The target is a glycosyltransferase family 2 protein from Citrobacter, possibly a single domain of it: MDTPFLLSVIIPCYNCQDYIYECLQSVSSQIDDSVEIIVINDGSTDNSLKEIELFISENKNKSIKLITQTNQGVSAARNTGIDVCSGKYLAFLDGDDLWDSTFWEKINPTLVMLPTY

The starting design is a 74-residue minibinder: QKFIFLKFKKPLGIPIFAYKVRGRWQLNEIVEKGELSEEEKEKIQKVLDILEEASKKPEVDLEKVRKEIEKVLQ

The site has a central strand flanked by helices. The binder's third strand pairs with the target strand that carries Y89, L90, A91 and F92. On one side, its helix meets target S75, R78, N79, I82 and D83. On the other, its sheet covers target F103, K106, I107 and T110 and reaches the loop from D97 to D100.

All structures here are predicted, and every effect described comes from a computed assessment of the interface, not from an experiment. Each design mutates the working design, meaning the best so far, and is compared with it.

## Design 1: Q45N

With Q45N, in the binder's helix, the modelled interface improves. Glutamine hydrogen bonds to target S75, R78 and N79. Asparagine, one methylene shorter, keeps these partners, though it gives up the bond to the S75 backbone and the packing against R78. Binder K41 also settles against target N79. A shorter amide may serve this polar patch with less flexibility to lose. This becomes the working design.

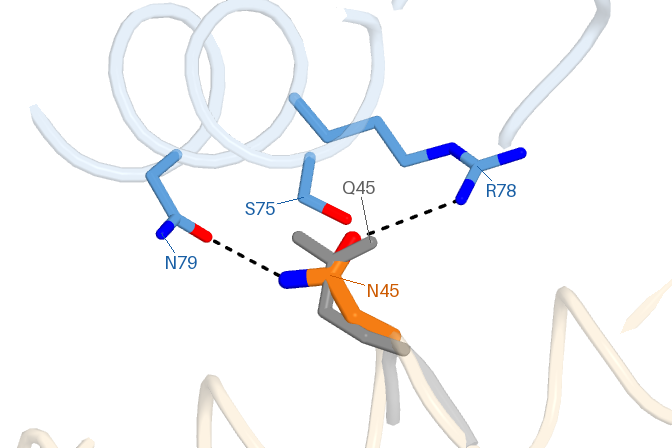
Q45N beside target S75, R78 and N79, with the old side chain in gray, the new one in orange and target residues in blue. These views use one predicted model apiece and draw its polar contacts as dashes; a bond that most other predictions lack is treated as absent in the text.

## Design 2: L48I

The modelled interface deteriorates with L48I, about a turn further along the helix. Both isomers lie against target R78 and F92. Elsewhere, binder E52 gains a salt bridge to R78, but binder V21, R22 and Q26 lose contacts with target L98, E22 and D97, respectively. Branching nearer the backbone may shift how the binder sits. L48 stays.

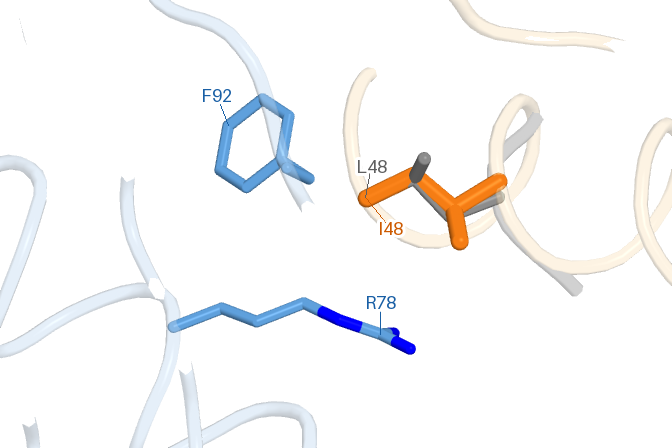
L48I with target R78 and F92.

## Design 3: R24N

R24N changes the binder's third strand, and the modelled interface deteriorates. Neither residue makes a lasting contact with the target in these models, so the contacts do not explain the result. R24 is retained.

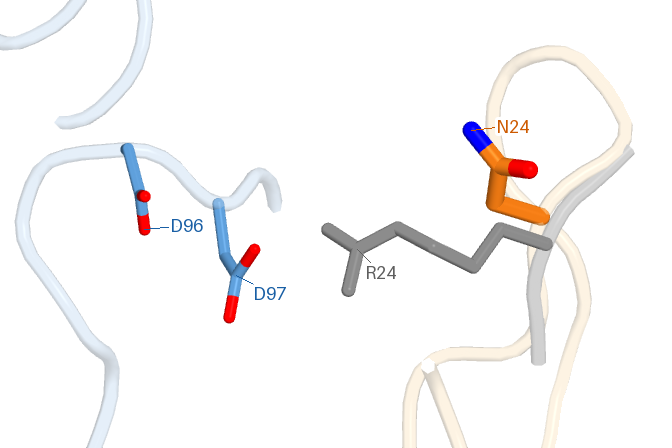
R24N near target D96 and D97.

## Design 4: N45T

Under N45T, back in the helix, the modelled interface deteriorates sharply. Asparagine's hydrogen bonds to target S75, R78 and N79 vanish, and threonine only grazes S75. Binder K41 also loses its contact with N79. Threonine is polar, but its hydroxyl probably sits too close to the backbone to reach these partners. The working design keeps N45.

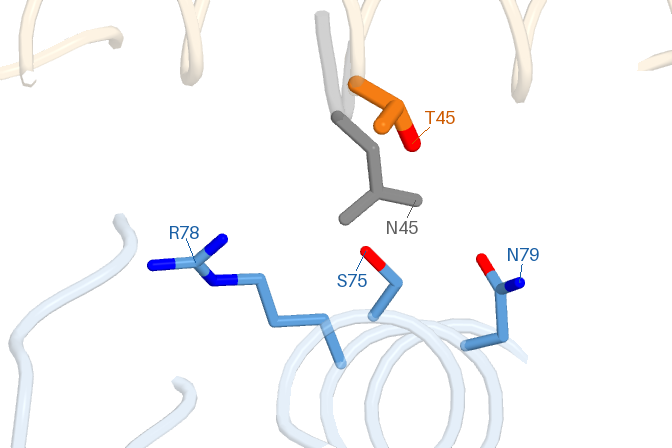
N45T with target S75, R78 and N79.

## Design 5: K33I

K33I, in the loop after the third strand, makes the modelled interface deteriorate severely. Lysine rests against target C85 and L90 while its backbone hydrogen bonds to that of K88. With isoleucine, the binder can no longer be placed reliably, so there are no trustworthy new contacts from which to read a cause. The mutation is discarded.

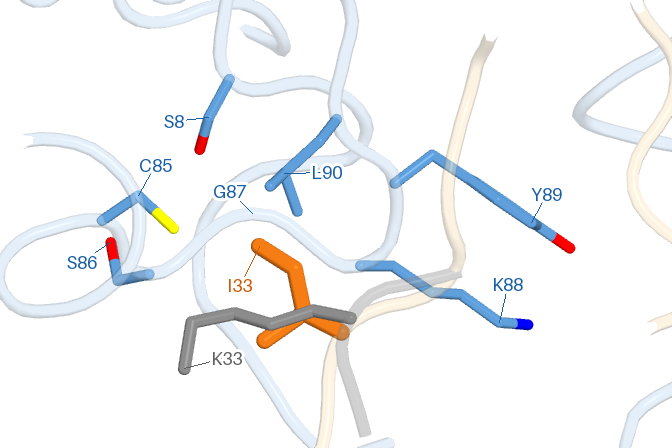
K33I with nearby target residues, including C85, K88, Y89 and L90.

## Design 6: G13I+F17Y+E29M

G13I+F17Y+E29M alters the second and third strands, and the modelled interface improves. Binder F17 lies against target I107 and T110, whereas tyrosine contacts F103 and K106 and uses its hydroxyl to bond with T102. At position 29, glutamate only skims the target strand, while methionine offers F92 a nonpolar partner. I13 makes no stable contact, and binder F3 loses target F103.

Both Y17 and M29 are plausible contributors, but their effects cannot be separated. All three mutations enter the working design.

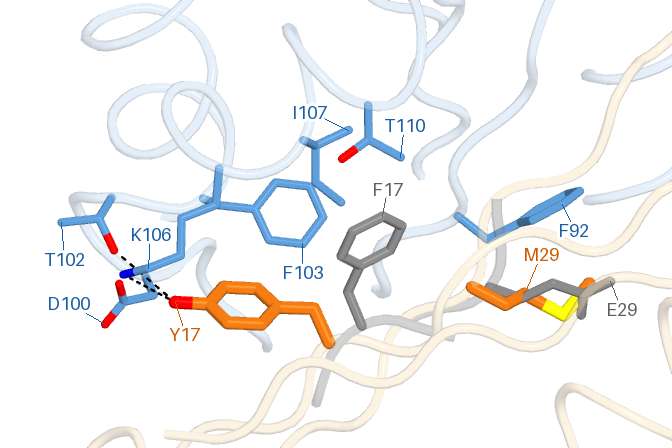
F17Y and E29M with target residues including F92, T102, F103, K106, I107 and T110.

## Design 7: R22F

The modelled interface deteriorates when R22F is made in the loop between the second and third strands. Arginine forms a salt bridge with target E22 and leans on L98, and phenylalanine does neither. Nearby, binder Y19 loses its hydrogen bond to the L98 backbone and its contact with W99. The charge pair may help hold this end of the sheet in place. R22 stays.

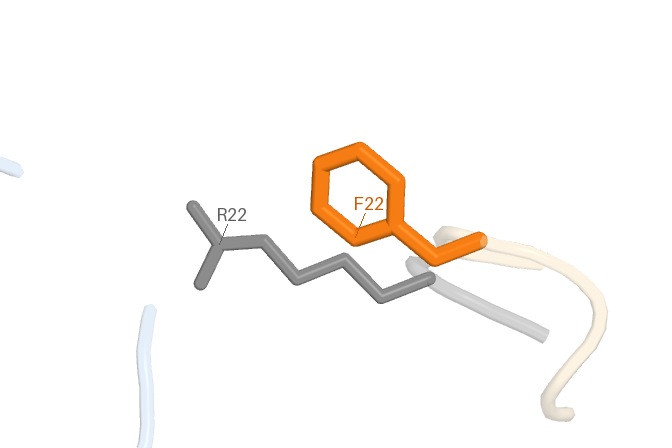
R22F, with the old binder laid onto the new pose and no target residue near enough to draw.

## Design 8: V31L+N45H

V31L+N45H, in the third strand and the helix, leaves the modelled interface about the same. Leucine preserves the backbone pairing with target L90 and extends to F92. Histidine lies against target S75 and R78 but hydrogen bonds only to N79. Either both changes are tolerated or a gain offsets a loss. Neither is carried forward.

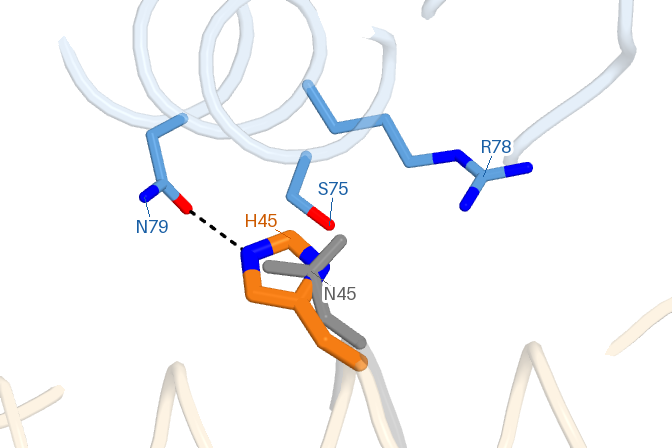
N45H with target S75, R78 and N79.

## Design 9: D49E

After D49E, in the helix, the modelled interface is essentially unchanged. Aspartate only brushes target R78, and the longer glutamate finds no regular partner. Binder N45 loses its bond to R78, and F5 its contact with T110, at no evident cost. An acid near an arginine does not guarantee a salt bridge. D49 remains.

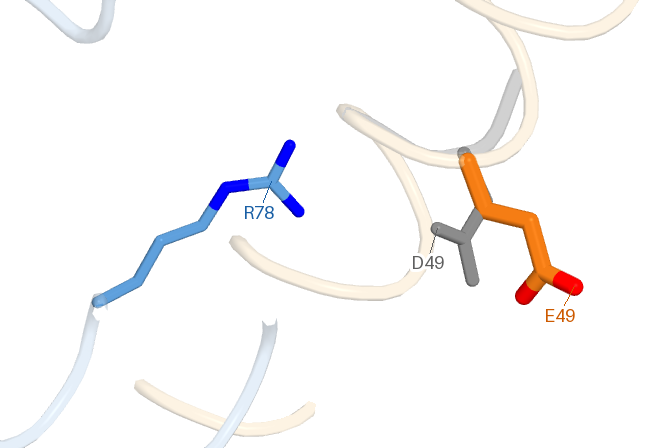
D49E near target R78.

## Design 10: R22K+N45Q+L48F

Combining a loop mutation with two in the helix, R22K+N45Q+L48F causes the modelled interface to deteriorate. Lysine keeps the positive charge but loses the salt bridge to target E22. Glutamine bonds to S75 but not to R78 or N79. Phenylalanine contacts R78 and F92 as leucine does, yet binder M29 and I44 lose touch with F92, perhaps displaced by the ring. Any of these changes could be responsible, and none is kept.

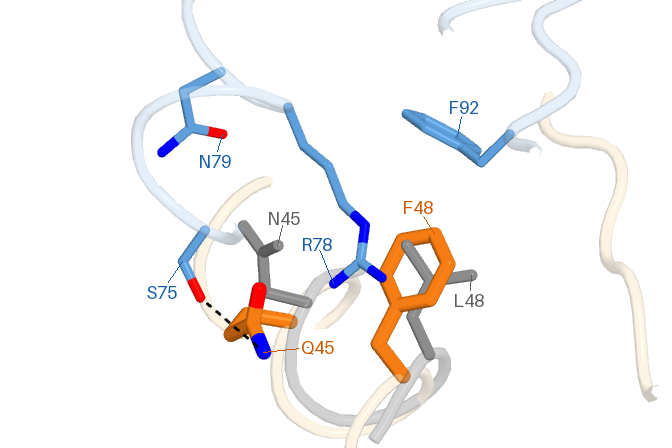
N45Q and L48F with target S75, R78, N79 and F92.

## Design 11: F3K+R24Y

The modelled interface holds level with F3K+R24Y, in the first and third strands. Binder F3 contacts target I107, while lysine merely grazes T110. In the current working design R24 forms a salt bridge with target D97, which tyrosine cannot replace. Both contacts appear dispensable in this combination, but the working design stays as it is.

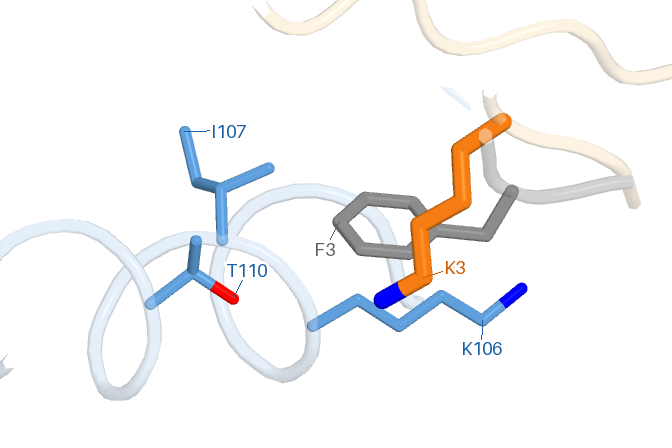
F3K with target K106, I107 and T110.

## Design 12: V21R+N45H

For V21R+N45H, in the second strand and the helix, the modelled interface deteriorates. R21 keeps valine's contact with target L98 and adds a salt bridge to D97, but neighbouring binder R22 loses its bridge to E22, and Y19 loses W99. Histidine again hydrogen bonds only to N79.

Since N45H was tolerated alongside V31L, suspicion falls on V21R, although neither mutation is tested alone. A new salt bridge may come at the expense of an existing one. Both mutations are dropped.

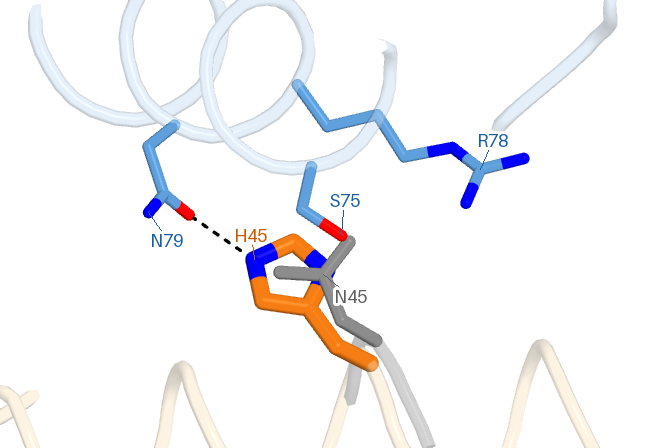
N45H beside target S75, R78 and N79.

## Design 13: I30E+E32D

I30E+E32D changes the third strand, and the modelled interface deteriorates greatly. Binder I30 sits among target Y89, A91, I107 and L111. Glutamate loses Y89 but stays among the other, nonpolar residues, with no positive partner. D32 contacts Y89 just as E32 does, and binder M29 loses F92. The cost of burying a charge at position 30 is the likeliest explanation, though E32D may contribute. The pair is not adopted.

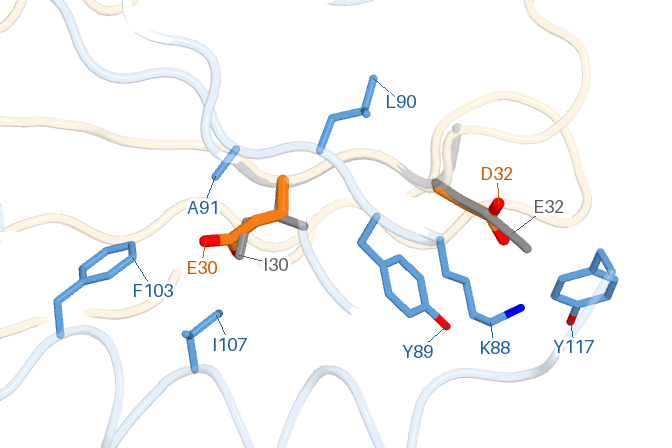
I30E and E32D with target residues including Y89, A91, F103 and I107.

## Design 14: P15I

The modelled interface improves with P15I, in the second strand. Proline only just reaches target T110, and isoleucine extends that light contact to L111 and L114. Binder I13 now rests against L114, while I30 loses Y89. Replacing proline restores a backbone NH and adds a side chain that favors strands, which may position this edge of the sheet better over the nonpolar surface. P15I joins the working design.

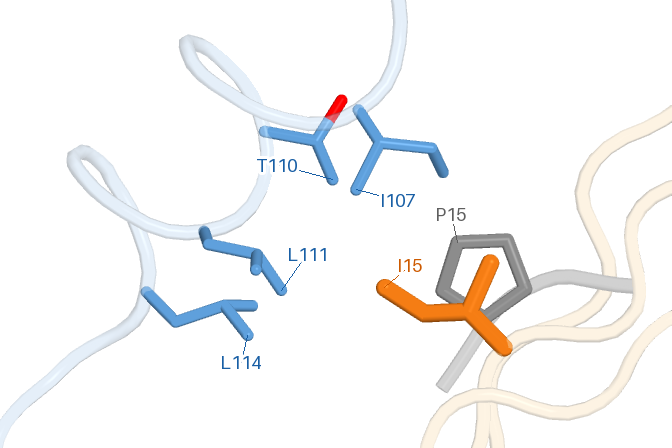
P15I with target I107, T110, L111 and L114.

## Design 15: F5L+R22N+I30W

With F5L+R22N+I30W, spread across the sheet and a connecting loop, the modelled interface deteriorates markedly. L5 loses phenylalanine's slight contact with target T110, and N22 loses the salt bridge to E22. Tryptophan keeps A91 and I107 and adds L7, F103 and L111, but binder Y19 loses its hold on the L98 backbone and W99.

The same Y19 losses follow R22F, so the bulky tryptophan cannot be assumed to cause them. Its broader contact does not rescue the combination, which is set aside.

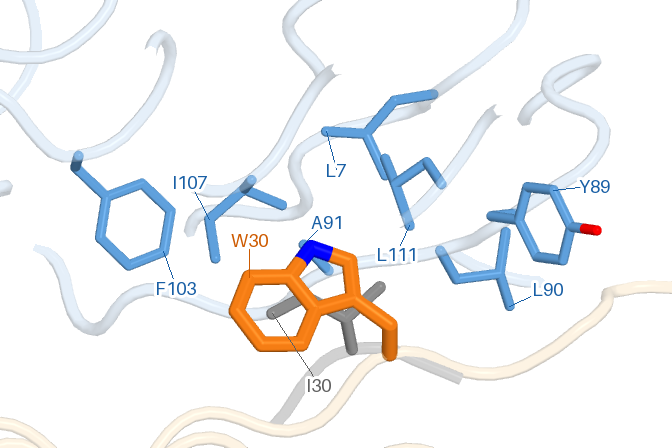
I30W with target residues including L7, A91, F103, I107 and L111.

## Design 16: K9I+V31M+K33V

K9I+V31M+K33V produces no clear change in the modelled interface. Position 9, in the first strand, has no lasting target contact either way. M31 keeps the backbone pairing with target L90 and reaches F92. V33 keeps the backbone bond to K88 and nestles against C85, K88, Y89 and L90.

In this setting, then, position 33 needs neither lysine nor an unbranched side chain, and the K33I result remains unexplained. These mutations are not carried forward.

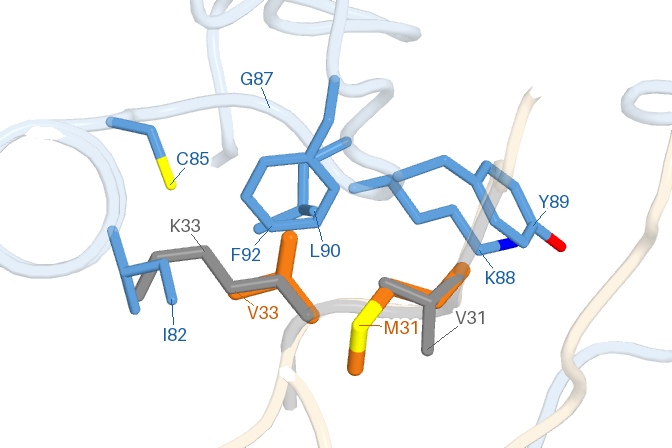
K33V and V31M with target residues including C85, K88, Y89, L90 and F92.

## Design 17: K7I+G34K

On making K7I+G34K, the modelled interface improves. Position 7, in the first strand, stays clear of the target. In the loop after the third strand, glycine has no stable partner, whereas K34 hydrogen bonds to the backbone of target Y117. Binder K2 gains a salt bridge to target D100 and a hydrogen bond to T102 as Q1 lets go of D100, and I4 meets K106.

The new K34 bond may help, or I7 may adjust the first strand, and the pair does not distinguish these possibilities. Both are kept.

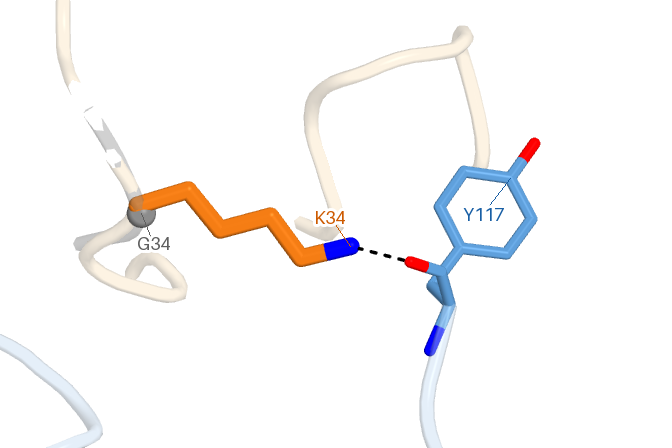
G34K with target Y117.

## What the target wants

The best design overall carries K7I+G13I+P15I+F17Y+E29M+G34K+Q45N. Its modelled interface is greatly improved over the start and is predicted with confidence.

Final sequence: QKFIFLIFKKPLIIIIYAYKVRGRWQLNMIVEKKELSEEEKEKINKVLDILEEASKKPEVDLEKVRKEIEKVLQ

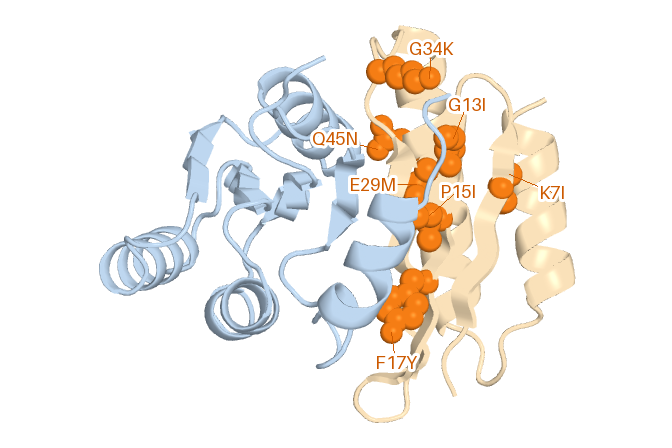
The whole final complex, with the target in pale blue, the binder in pale orange and side chains that differ from the start as orange spheres.

The predictions favor a binder whose backbone at positions 29, 31 and 33 pairs with target F92, L90 and K88. Position 31 appears to accept several nonpolar side chains. Position 30 suits a moderately sized hydrophobic residue facing target A91 and I107, as the combinations containing glutamate or tryptophan there fare much worse.

In the binder's helix, they favor asparagine at 45 for target S75, R78 and N79, and leucine at 48 against R78 and F92. Across the sheet, the best model places Y17 and Y19 against target F103, with Y19 also bonding to the neighbouring loop's backbone. Arginine is preferred at 22, opposite target E22, and isoleucine beats proline at 15, near target L114. Y17, M29 and K34 make suitable contacts, but their individual value is untested.

The predictions argue against threonine at 45, isoleucine at 33 or 48, asparagine at 24, and changes that cost the binder its salt bridge to target E22.